# Shaping a minibinder against a putative quinol monooxygenase

The target is a putative quinol monooxygenase from Mucilaginibacter. The binding site spans a helix, a neighboring strand and nearby loops, offering both hydrophobic side chains and backbone groups able to accept or donate hydrogen bonds.

Target sequence: MKKTNKVTVLAEYTILPGFEKEVMEAAEIVWLETLKEPGCESYFFTTRKESPNAVFCYEVFRSQAEFDQHLSADYTQDFLEKLKGKVEGGVRKTTFVEDFEHTIN

Starting binder, 78 residues: SLEERIERLERQAETLIEILKEQDEELYEIASALYEGGEYISEEELEEIKDKTDNFIFRQIIHLIIMLKELYKELANQ

Predicted structure:
């Protein structure tokens, strides 16, 4: 019948030295709000073992429309605004749409 | 549904605990114990523990435990 149409996003950024706690606290705000979204299936941050300033946000949304709503949400835009000048080279996103249920873990 | 939301948060916490195990075994053991014994620890105590570290993965696990405690209470009240 219907494909999942799930949207999986990997957002990557490197926090500039001195901004670690500020960015982490801002990320916690957007994280808490995003987990309230009915269309959010997974949303969490992780870091590289050897480089805790190298941050990844793993995001799974039920559809493109719900990802678009998440992206346009005030708390998401506020987070992105807070990142300006505090991450190296900005945020890098890799987005793909597929049946991802077997590989989300 | 409330059960689906709980299951999603549990999966995320367990995934983060597995990641933490590979990165910081000491914090992993603490996070695992807090996750398994969370009903015996107040939200205030969990916040205090969270604030003692800058480990981003650990802090998320603590937040998830707090959220799950609230959802478990809601489920029990249905």
């Amino acid at each position: 019948m219907k494909k999942t149409n799930k949207v999986t996003v990997l957002a990557e950024y490197t926090i500039l030295p001195g901004f670690e706690k500020e960015v982490m606290e801002a990320a916690e705000i957007v994280w808490l709000e995003t987990l309230k979204e009915p269309g959010c299936e997974s949303y969490f941050f992780t870091t590289r073992k050897e480089s805790p300033n190298a941050v990844f946000c793993y995001e799974v949304f039920r559809s493109q429309a719900e990802f678009d709503q998440h992206l346009s949400a005030d708390y998401t835009q506020d987070f992105l605004e807070k990142l300006k000048g505090k991450v190296e080279g900005g945020v890098r996103k890799t987005t793909f749409v597929e049946d991802f249920e077997h590989t989300i873990n | 549904s409330l059960e689906e939301r709980i299951e999603r948060l549990e999966r995320q916490a367990e995934t983060l605990i597995e990641i933490l195990k590979e990165q910081d075994e000491e914090l992993y053991e603490i996070a695992s114990a807090l996750y398994e014994g969370g009903e015996y620890i107040s939200e205030e105590e969990l916040e205090e523990i969270k604030d003692k570290t800058d480990n981003f993965i650990f802090r998320q696990i603590i937040h998830l435990i707090i959220m799950l405690k609230e959802l478990y209470k809601e489920l029990a009240n249905q």

The helical binder meets the target mainly through helix 1, which runs along the strand around Phe44, and helix 4, which covers Met24, Trp31 and Phe45. All structures and binding effects here are computed, and however reasonable they seem, none has been measured. Each variant is made from, and compared with, the best design so far, called the baseline.

## Helix 1 at the target strand

What does Q12D do in the binder's helix 1?

Result: It is predicted to boost binding greatly, and becomes the baseline. Like glutamine, Asp12 hydrogen-bonds to target Ser42 and the Tyr43 backbone, but it also rests against Phe44, while binder Arg11 gains a hydrogen bond to the target's Glu41 backbone. A short, charged acceptor may seat the helix more snugly on the strand.

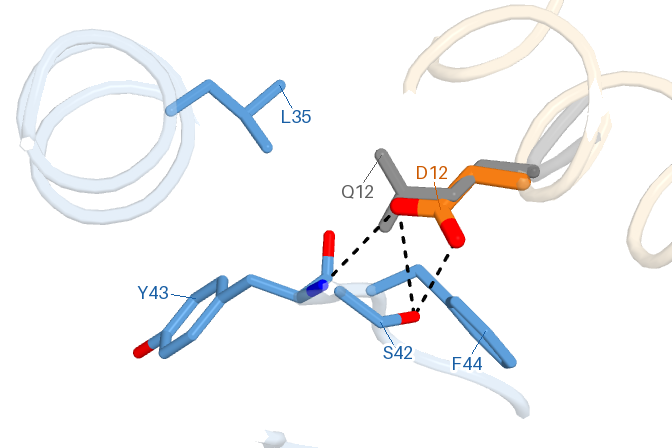
Q12D, with the old side chain in gray, the new one in orange, and target Leu35, Ser42, Tyr43 and Phe44 in blue. Here and below, any dashes link polar atoms that lie close in one sampled model; the discussion ignores those that don't recur across predictions.

How does D12N, similar in size but uncharged, compare?

Result: This replacement is computed to be highly unfavorable. Asn12 only grazes the target, and the hydrogen bonds from binder positions 11 and 12 disappear. Since the shape hardly changes, the carboxylate itself seems to matter.

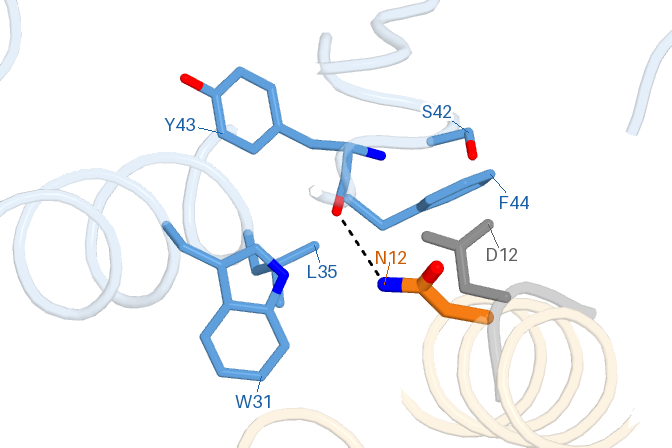
D12N beside target Ser42, Tyr43 and Phe44.

## The Trp31 patch and the interface rim

What follows from L64A in helix 4?

Result: The variant is predicted to diminish binding. Ala64 still touches target Trp31, but binder Gln60 loses its contact with that ring, and binder Leu9 shifts onto it from target Leu35. The bulk of leucine probably keeps this cluster in order.

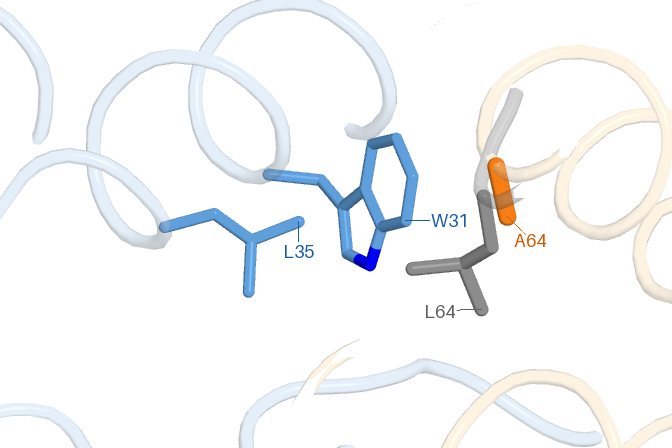
L64A with target Trp31 and Leu35.

Does D54E, in the loop before helix 4, make a difference?

Result: It is predicted to be harmless but no help, so Asp54 stays. Although it pairs with target Lys21 in the starting design, Asp54 merely brushes target Met24 in the baseline, and Glu54 finds no lasting partner.

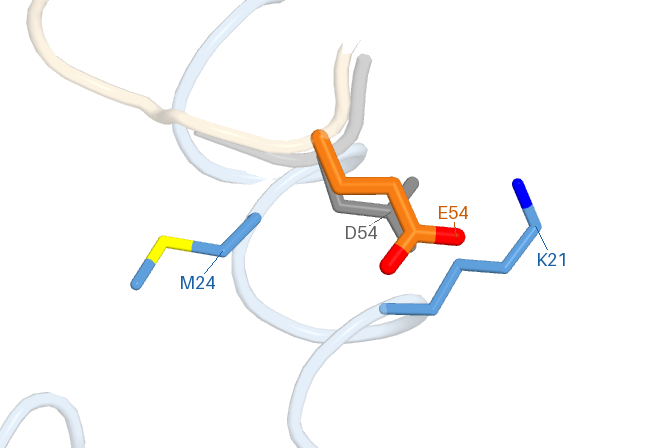
D54E near target Lys21 and Met24.

How does Q23E fare in helix 1?

Result: It is computed to be unfavorable. Gln23 hydrogen-bonds to the target's Thr47 backbone and lies against Lys49. Glu23 instead contacts Arg48 and bonds to the Lys49 backbone, with its charge close to target Glu50. Both the lost bond and repulsion may contribute.

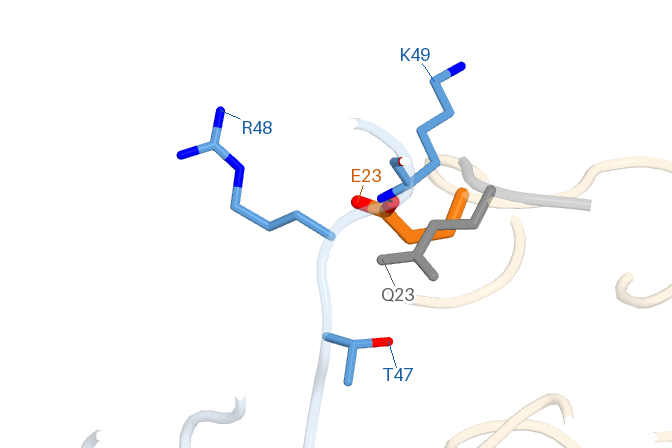
Q23E alongside target Thr47, Arg48 and Lys49.

## Around the target's Phe44 and Phe45

What happens when D12R reverses the charge at binder position 12?

Result: The replacement is predicted to be very harmful. The binder can no longer be placed reliably, so there are no new contacts to interpret. A long, positive hydrogen-bond donor presumably cannot stand in for aspartate at target Ser42 and Tyr43.

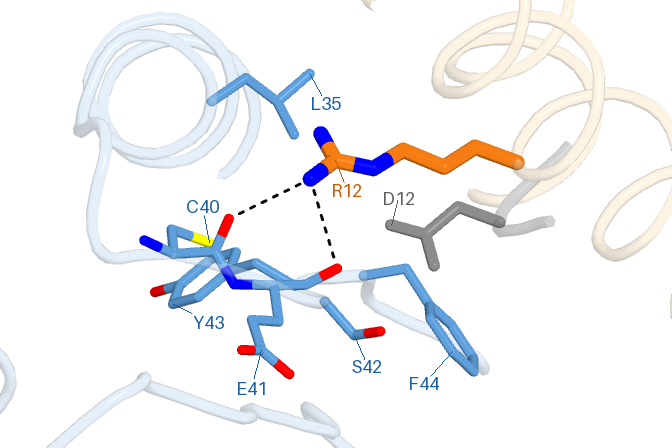
D12R with target Glu41, Ser42, Tyr43 and Phe44.

What about Q60W, which puts a large ring in helix 4?

Result: It is predicted to diminish binding severely. Gln60 sits against target Trp31 and Phe45 and hydrogen-bonds to the Phe45 backbone. With tryptophan, no dependable bound arrangement emerges, perhaps because the ring cannot reproduce the amide's bonding in that space.

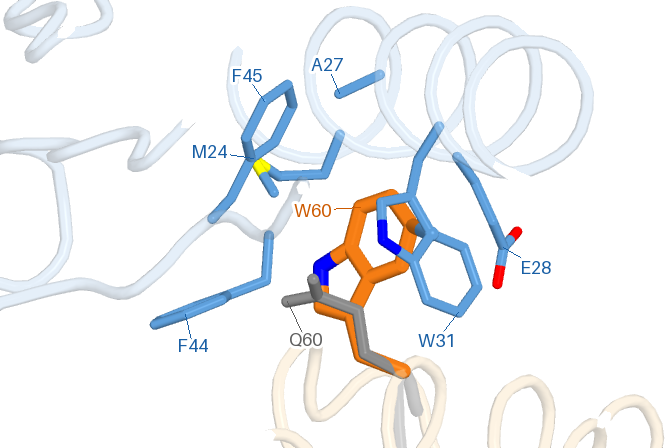
Q60W among target Glu28, Trp31, Phe44 and Phe45.

And F56M, a turn earlier on the same helix?

Result: This variant is computed to be favorable and is carried forward. Met56 keeps phenylalanine's contacts with target Met24 and Phe45 but gives up Ala27, while binder Met67 reaches target Trp31. A flexible hydrophobic chain may let helix 4 settle better than a rigid ring does.

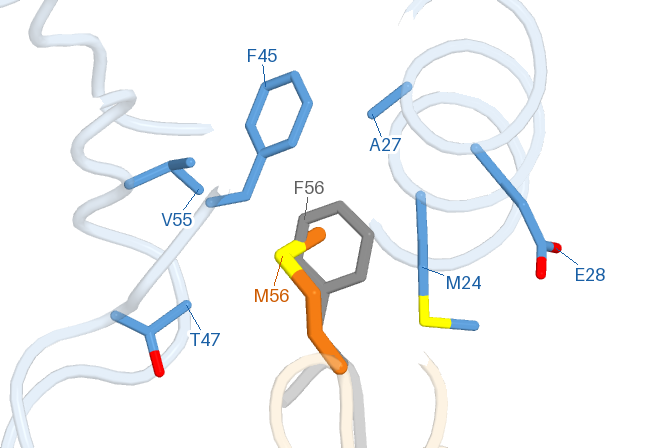
F56M facing target Met24, Ala27 and Phe45.

What is the effect of D12A, which leaves a methyl side chain?

Result: It is predicted to be strongly harmful. Ala12 keeps none of aspartate's contacts with the strand, and binder Arg8 lets go of target Pro38 and Glu41. New contacts from binder Gln23, Met56 and Gln60 apparently do not compensate.

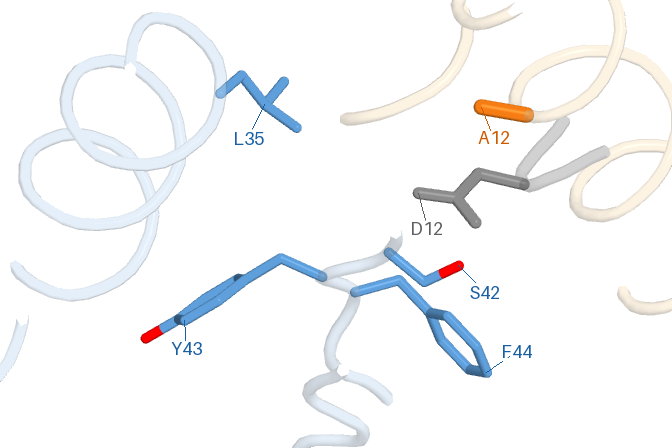
D12A near target Ser42, Tyr43 and Phe44.

## The target helix and the adjoining strand

Where does H63Q, in helix 4, lead?

Result: It is predicted to be helpful and joins the baseline. His63 hydrogen-bonds to target Glu28 and touches Trp31, whereas Gln63 lies across Trp31 and Leu32. Binder Lys50 now forms a salt bridge with Glu28, which may outweigh binder Met67 leaving Trp31.

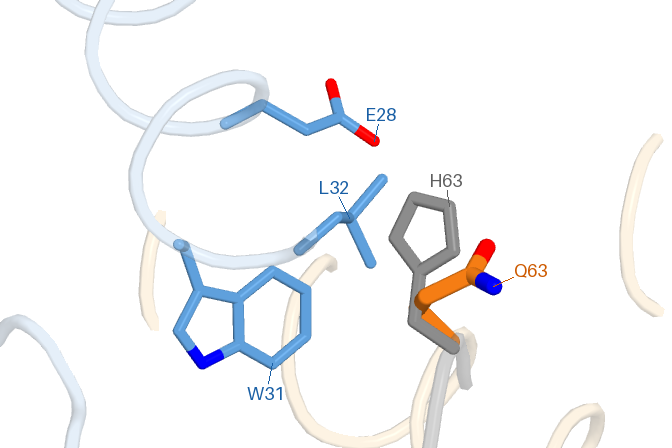
H63Q against target Glu28, Trp31 and Leu32.

How does a positive charge from Q23R play out?

Result: The variant is computed to be very unfavorable. Arg23 keeps glutamine's contacts and adds a hydrogen bond to target Thr47, so its own contacts do not explain the result. The cost may lie elsewhere, as binder Ile19 leaves target Thr46 and the Lys50 salt bridge breaks.

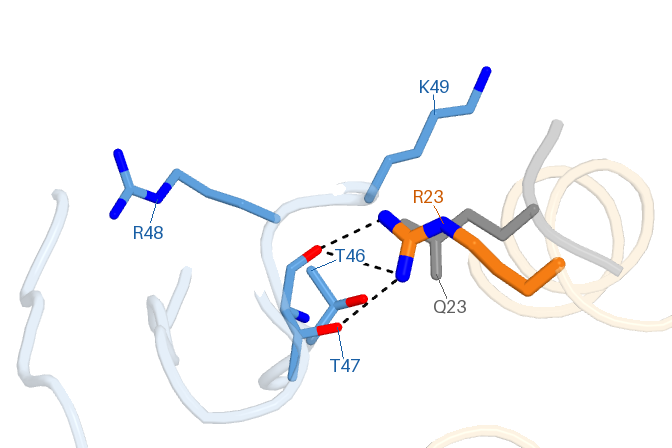
Q23R beside target Thr46, Thr47, Arg48 and Lys49.

What if Q60E trades an amide for an acid of the same length?

Result: It is predicted to diminish binding sharply, and the binder's placement becomes uncertain. Charged glutamate cannot donate a hydrogen bond, as Gln60 may do to the target's Phe45 backbone, and its charge is probably costly to bury beside aromatic rings.

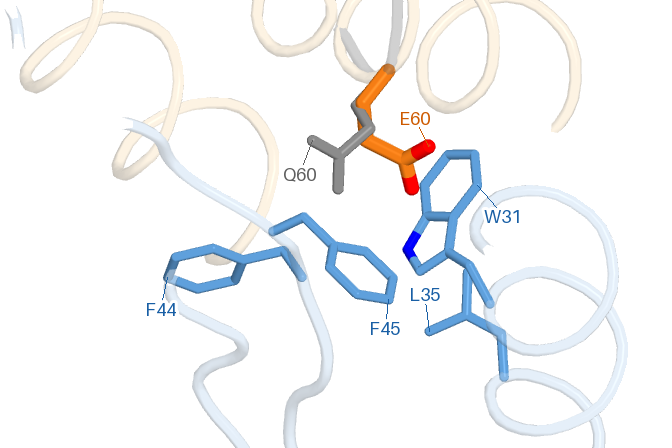
Q60E, laid onto the earlier design's pose, with target Trp31, Phe44 and Phe45.

How does an aromatic ring introduced by Q63F behave?

Result: This replacement is predicted to be harmful. Phe63 stays on target Trp31 but shifts from Leu32 to Glu28, which loses its salt bridge with binder Lys50. A nonpolar ring is probably a poor neighbor for that acid, despite added packing by binder Arg59 and Met67.

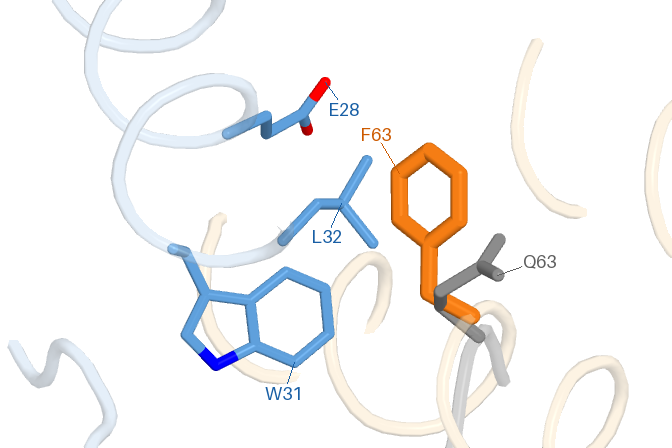
Q63F with target Glu28, Trp31 and Leu32.

What does D12Q, restoring the starting residue, do in this baseline?

Result: It is computed to be strongly unfavorable. Gln12 still bonds to target Ser42 and Tyr43 but misses Phe44. Binder Arg11 loses its bond to target Glu41, and binder Leu9 leaves target Leu35, suggesting that the longer side chain displaces helix 1.

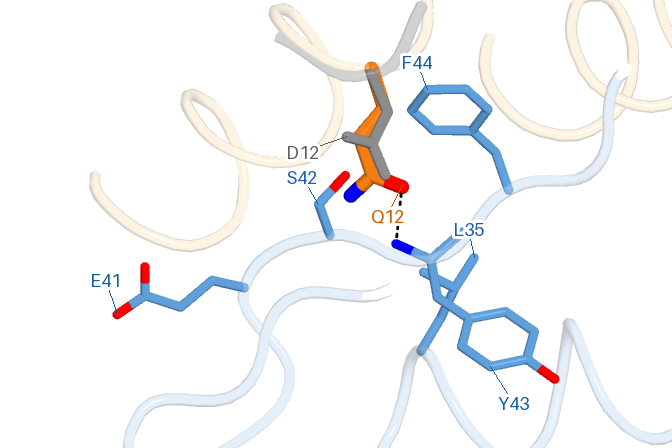
D12Q among target Leu35, Glu41, Ser42, Tyr43 and Phe44.

## Along binder helices 4 and 1

What comes of F58E in helix 4?

Result: The replacement is computed to be neutral and is not kept. Neither side chain has a stable contact with the target, and the contacts gained and lost elsewhere appear to balance.

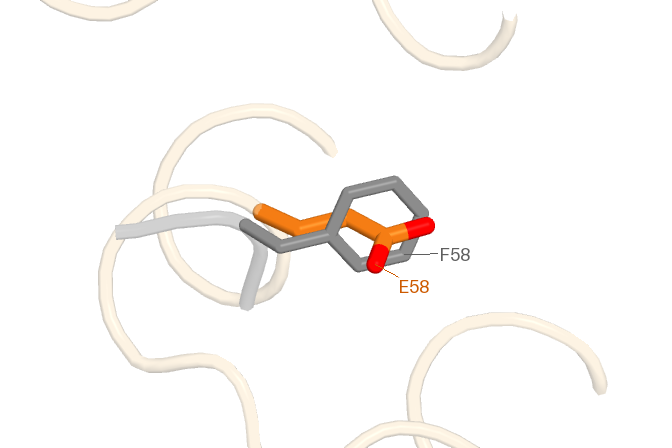
F58E, with no target residue close enough to be drawn.

How does L9R affect helix 1?

Result: It is predicted to be harmless, without a gain, so Leu9 remains. Arg9 preserves the contact with target Leu35 and adds a hydrogen bond to its backbone. That bond may simply replace one with water.

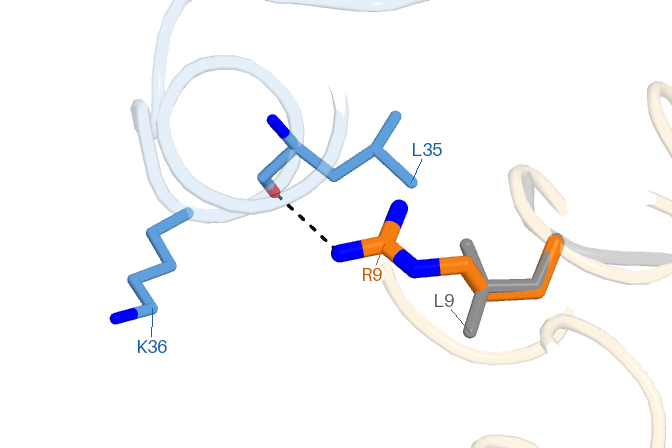
L9R next to target Leu35 and Lys36.

What happens when M56Q makes binder position 56 polar?

Result: The variant is predicted to diminish binding. Gln56 still touches target Met24 and Phe45 and adds a hydrogen bond to Glu28, but binder Lys50 loses its salt bridge there. An amide probably suits this greasy patch less well than methionine.

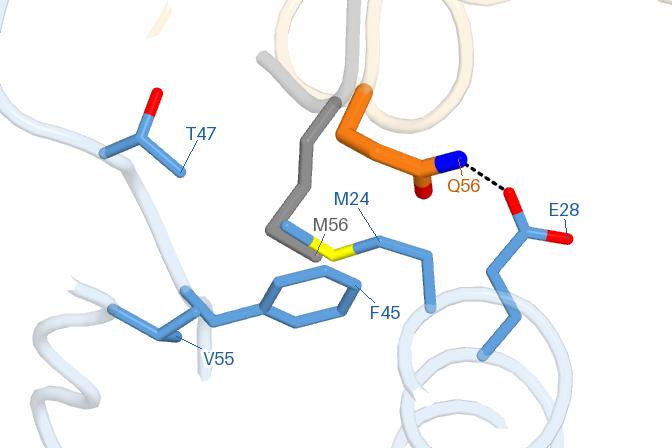
M56Q with target Met24, Glu28 and Phe45.

How does Q23Y compare with the baseline?

Result: It is computed to be unfavorable. Tyr23 retains the hydrogen bond to the target's Thr47 backbone and spreads over Thr47, Arg48 and Lys49, while the backbone of binder Glu22 bonds to Lys49. These broader contacts leave the outcome unexplained.

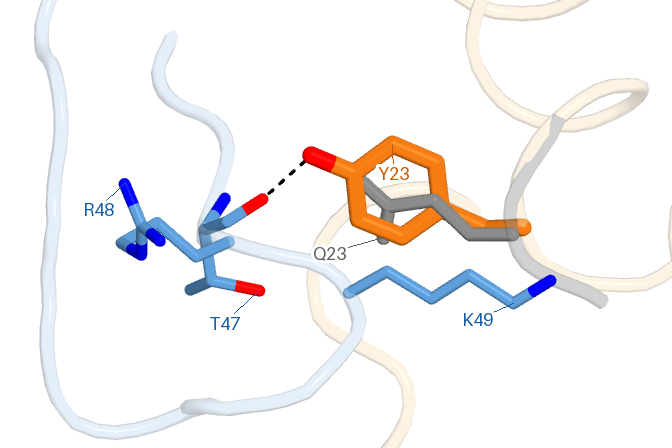
Q23Y along target Thr47, Arg48 and Lys49.

What does D12E, with the same charge and one more carbon, change?

Result: It is predicted to be very harmful. Glu12 keeps the hydrogen bonds to target Ser42 and Tyr43 but, like glutamine, loses Phe44, and binder Leu9 and Arg11 again lose their contacts. Length appears to matter alongside charge.

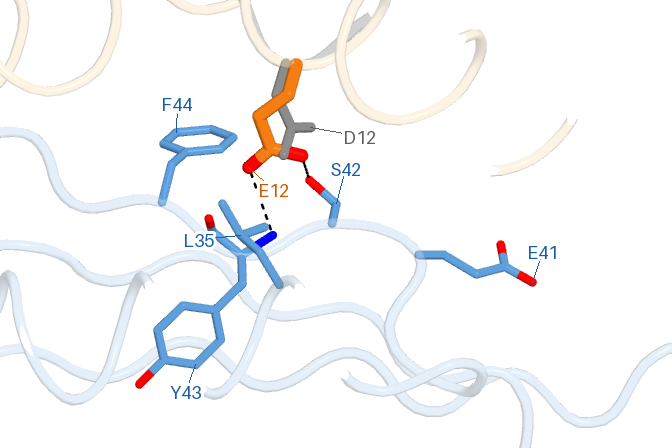
D12E beside target Leu35, Glu41, Ser42, Tyr43 and Phe44.

## The whole interface

The best design carries Q12D+F56M+H63Q, a combination predicted to boost binding greatly over the start, and its interface is modelled with confidence.

Final binder: SLEERIERLERDAETLIEILKEQDEELYEIASALYEGGEYISEEELEEIKDKTDNMIFRQIIQLIIMLKELYKELANQ

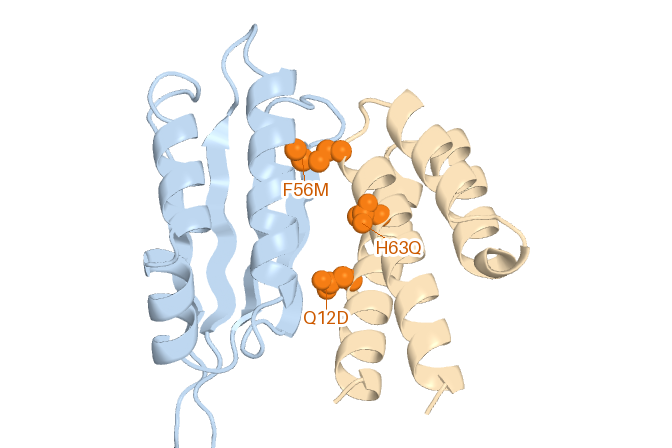
The final complex, with the target in pale blue, the binder in pale orange and the side chains that differ from the start as orange spheres.

What does this target want from a binder?

The predictions favor closely fitted polar side chains that bond to the backbone of the target strand: binder Asp12 to Tyr43, Gln60 to Phe45 and Gln23 to Thr47. Position 12 calls for a side chain both short and negative, since every alternative tried is computed to be highly unfavorable. At positions 23 and 60, the neutral amide is preferred to the charged and aromatic replacements tried.

Against the target helix, they favor flexible, hydrophobic methionine at binder position 56, leucine over alanine at 64, and glutamine over histidine or phenylalanine at 63, with binder Lys50 and Arg59 pairing with target Glu28. Binder positions 9, 54 and 58 each tolerate the one replacement tried.

The predictions argue against lengthening or neutralizing Asp12, making position 56 polar, or shrinking Leu64. They also caution against choosing a replacement for its extra contacts alone, since a variant that adds some can still be predicted to diminish binding.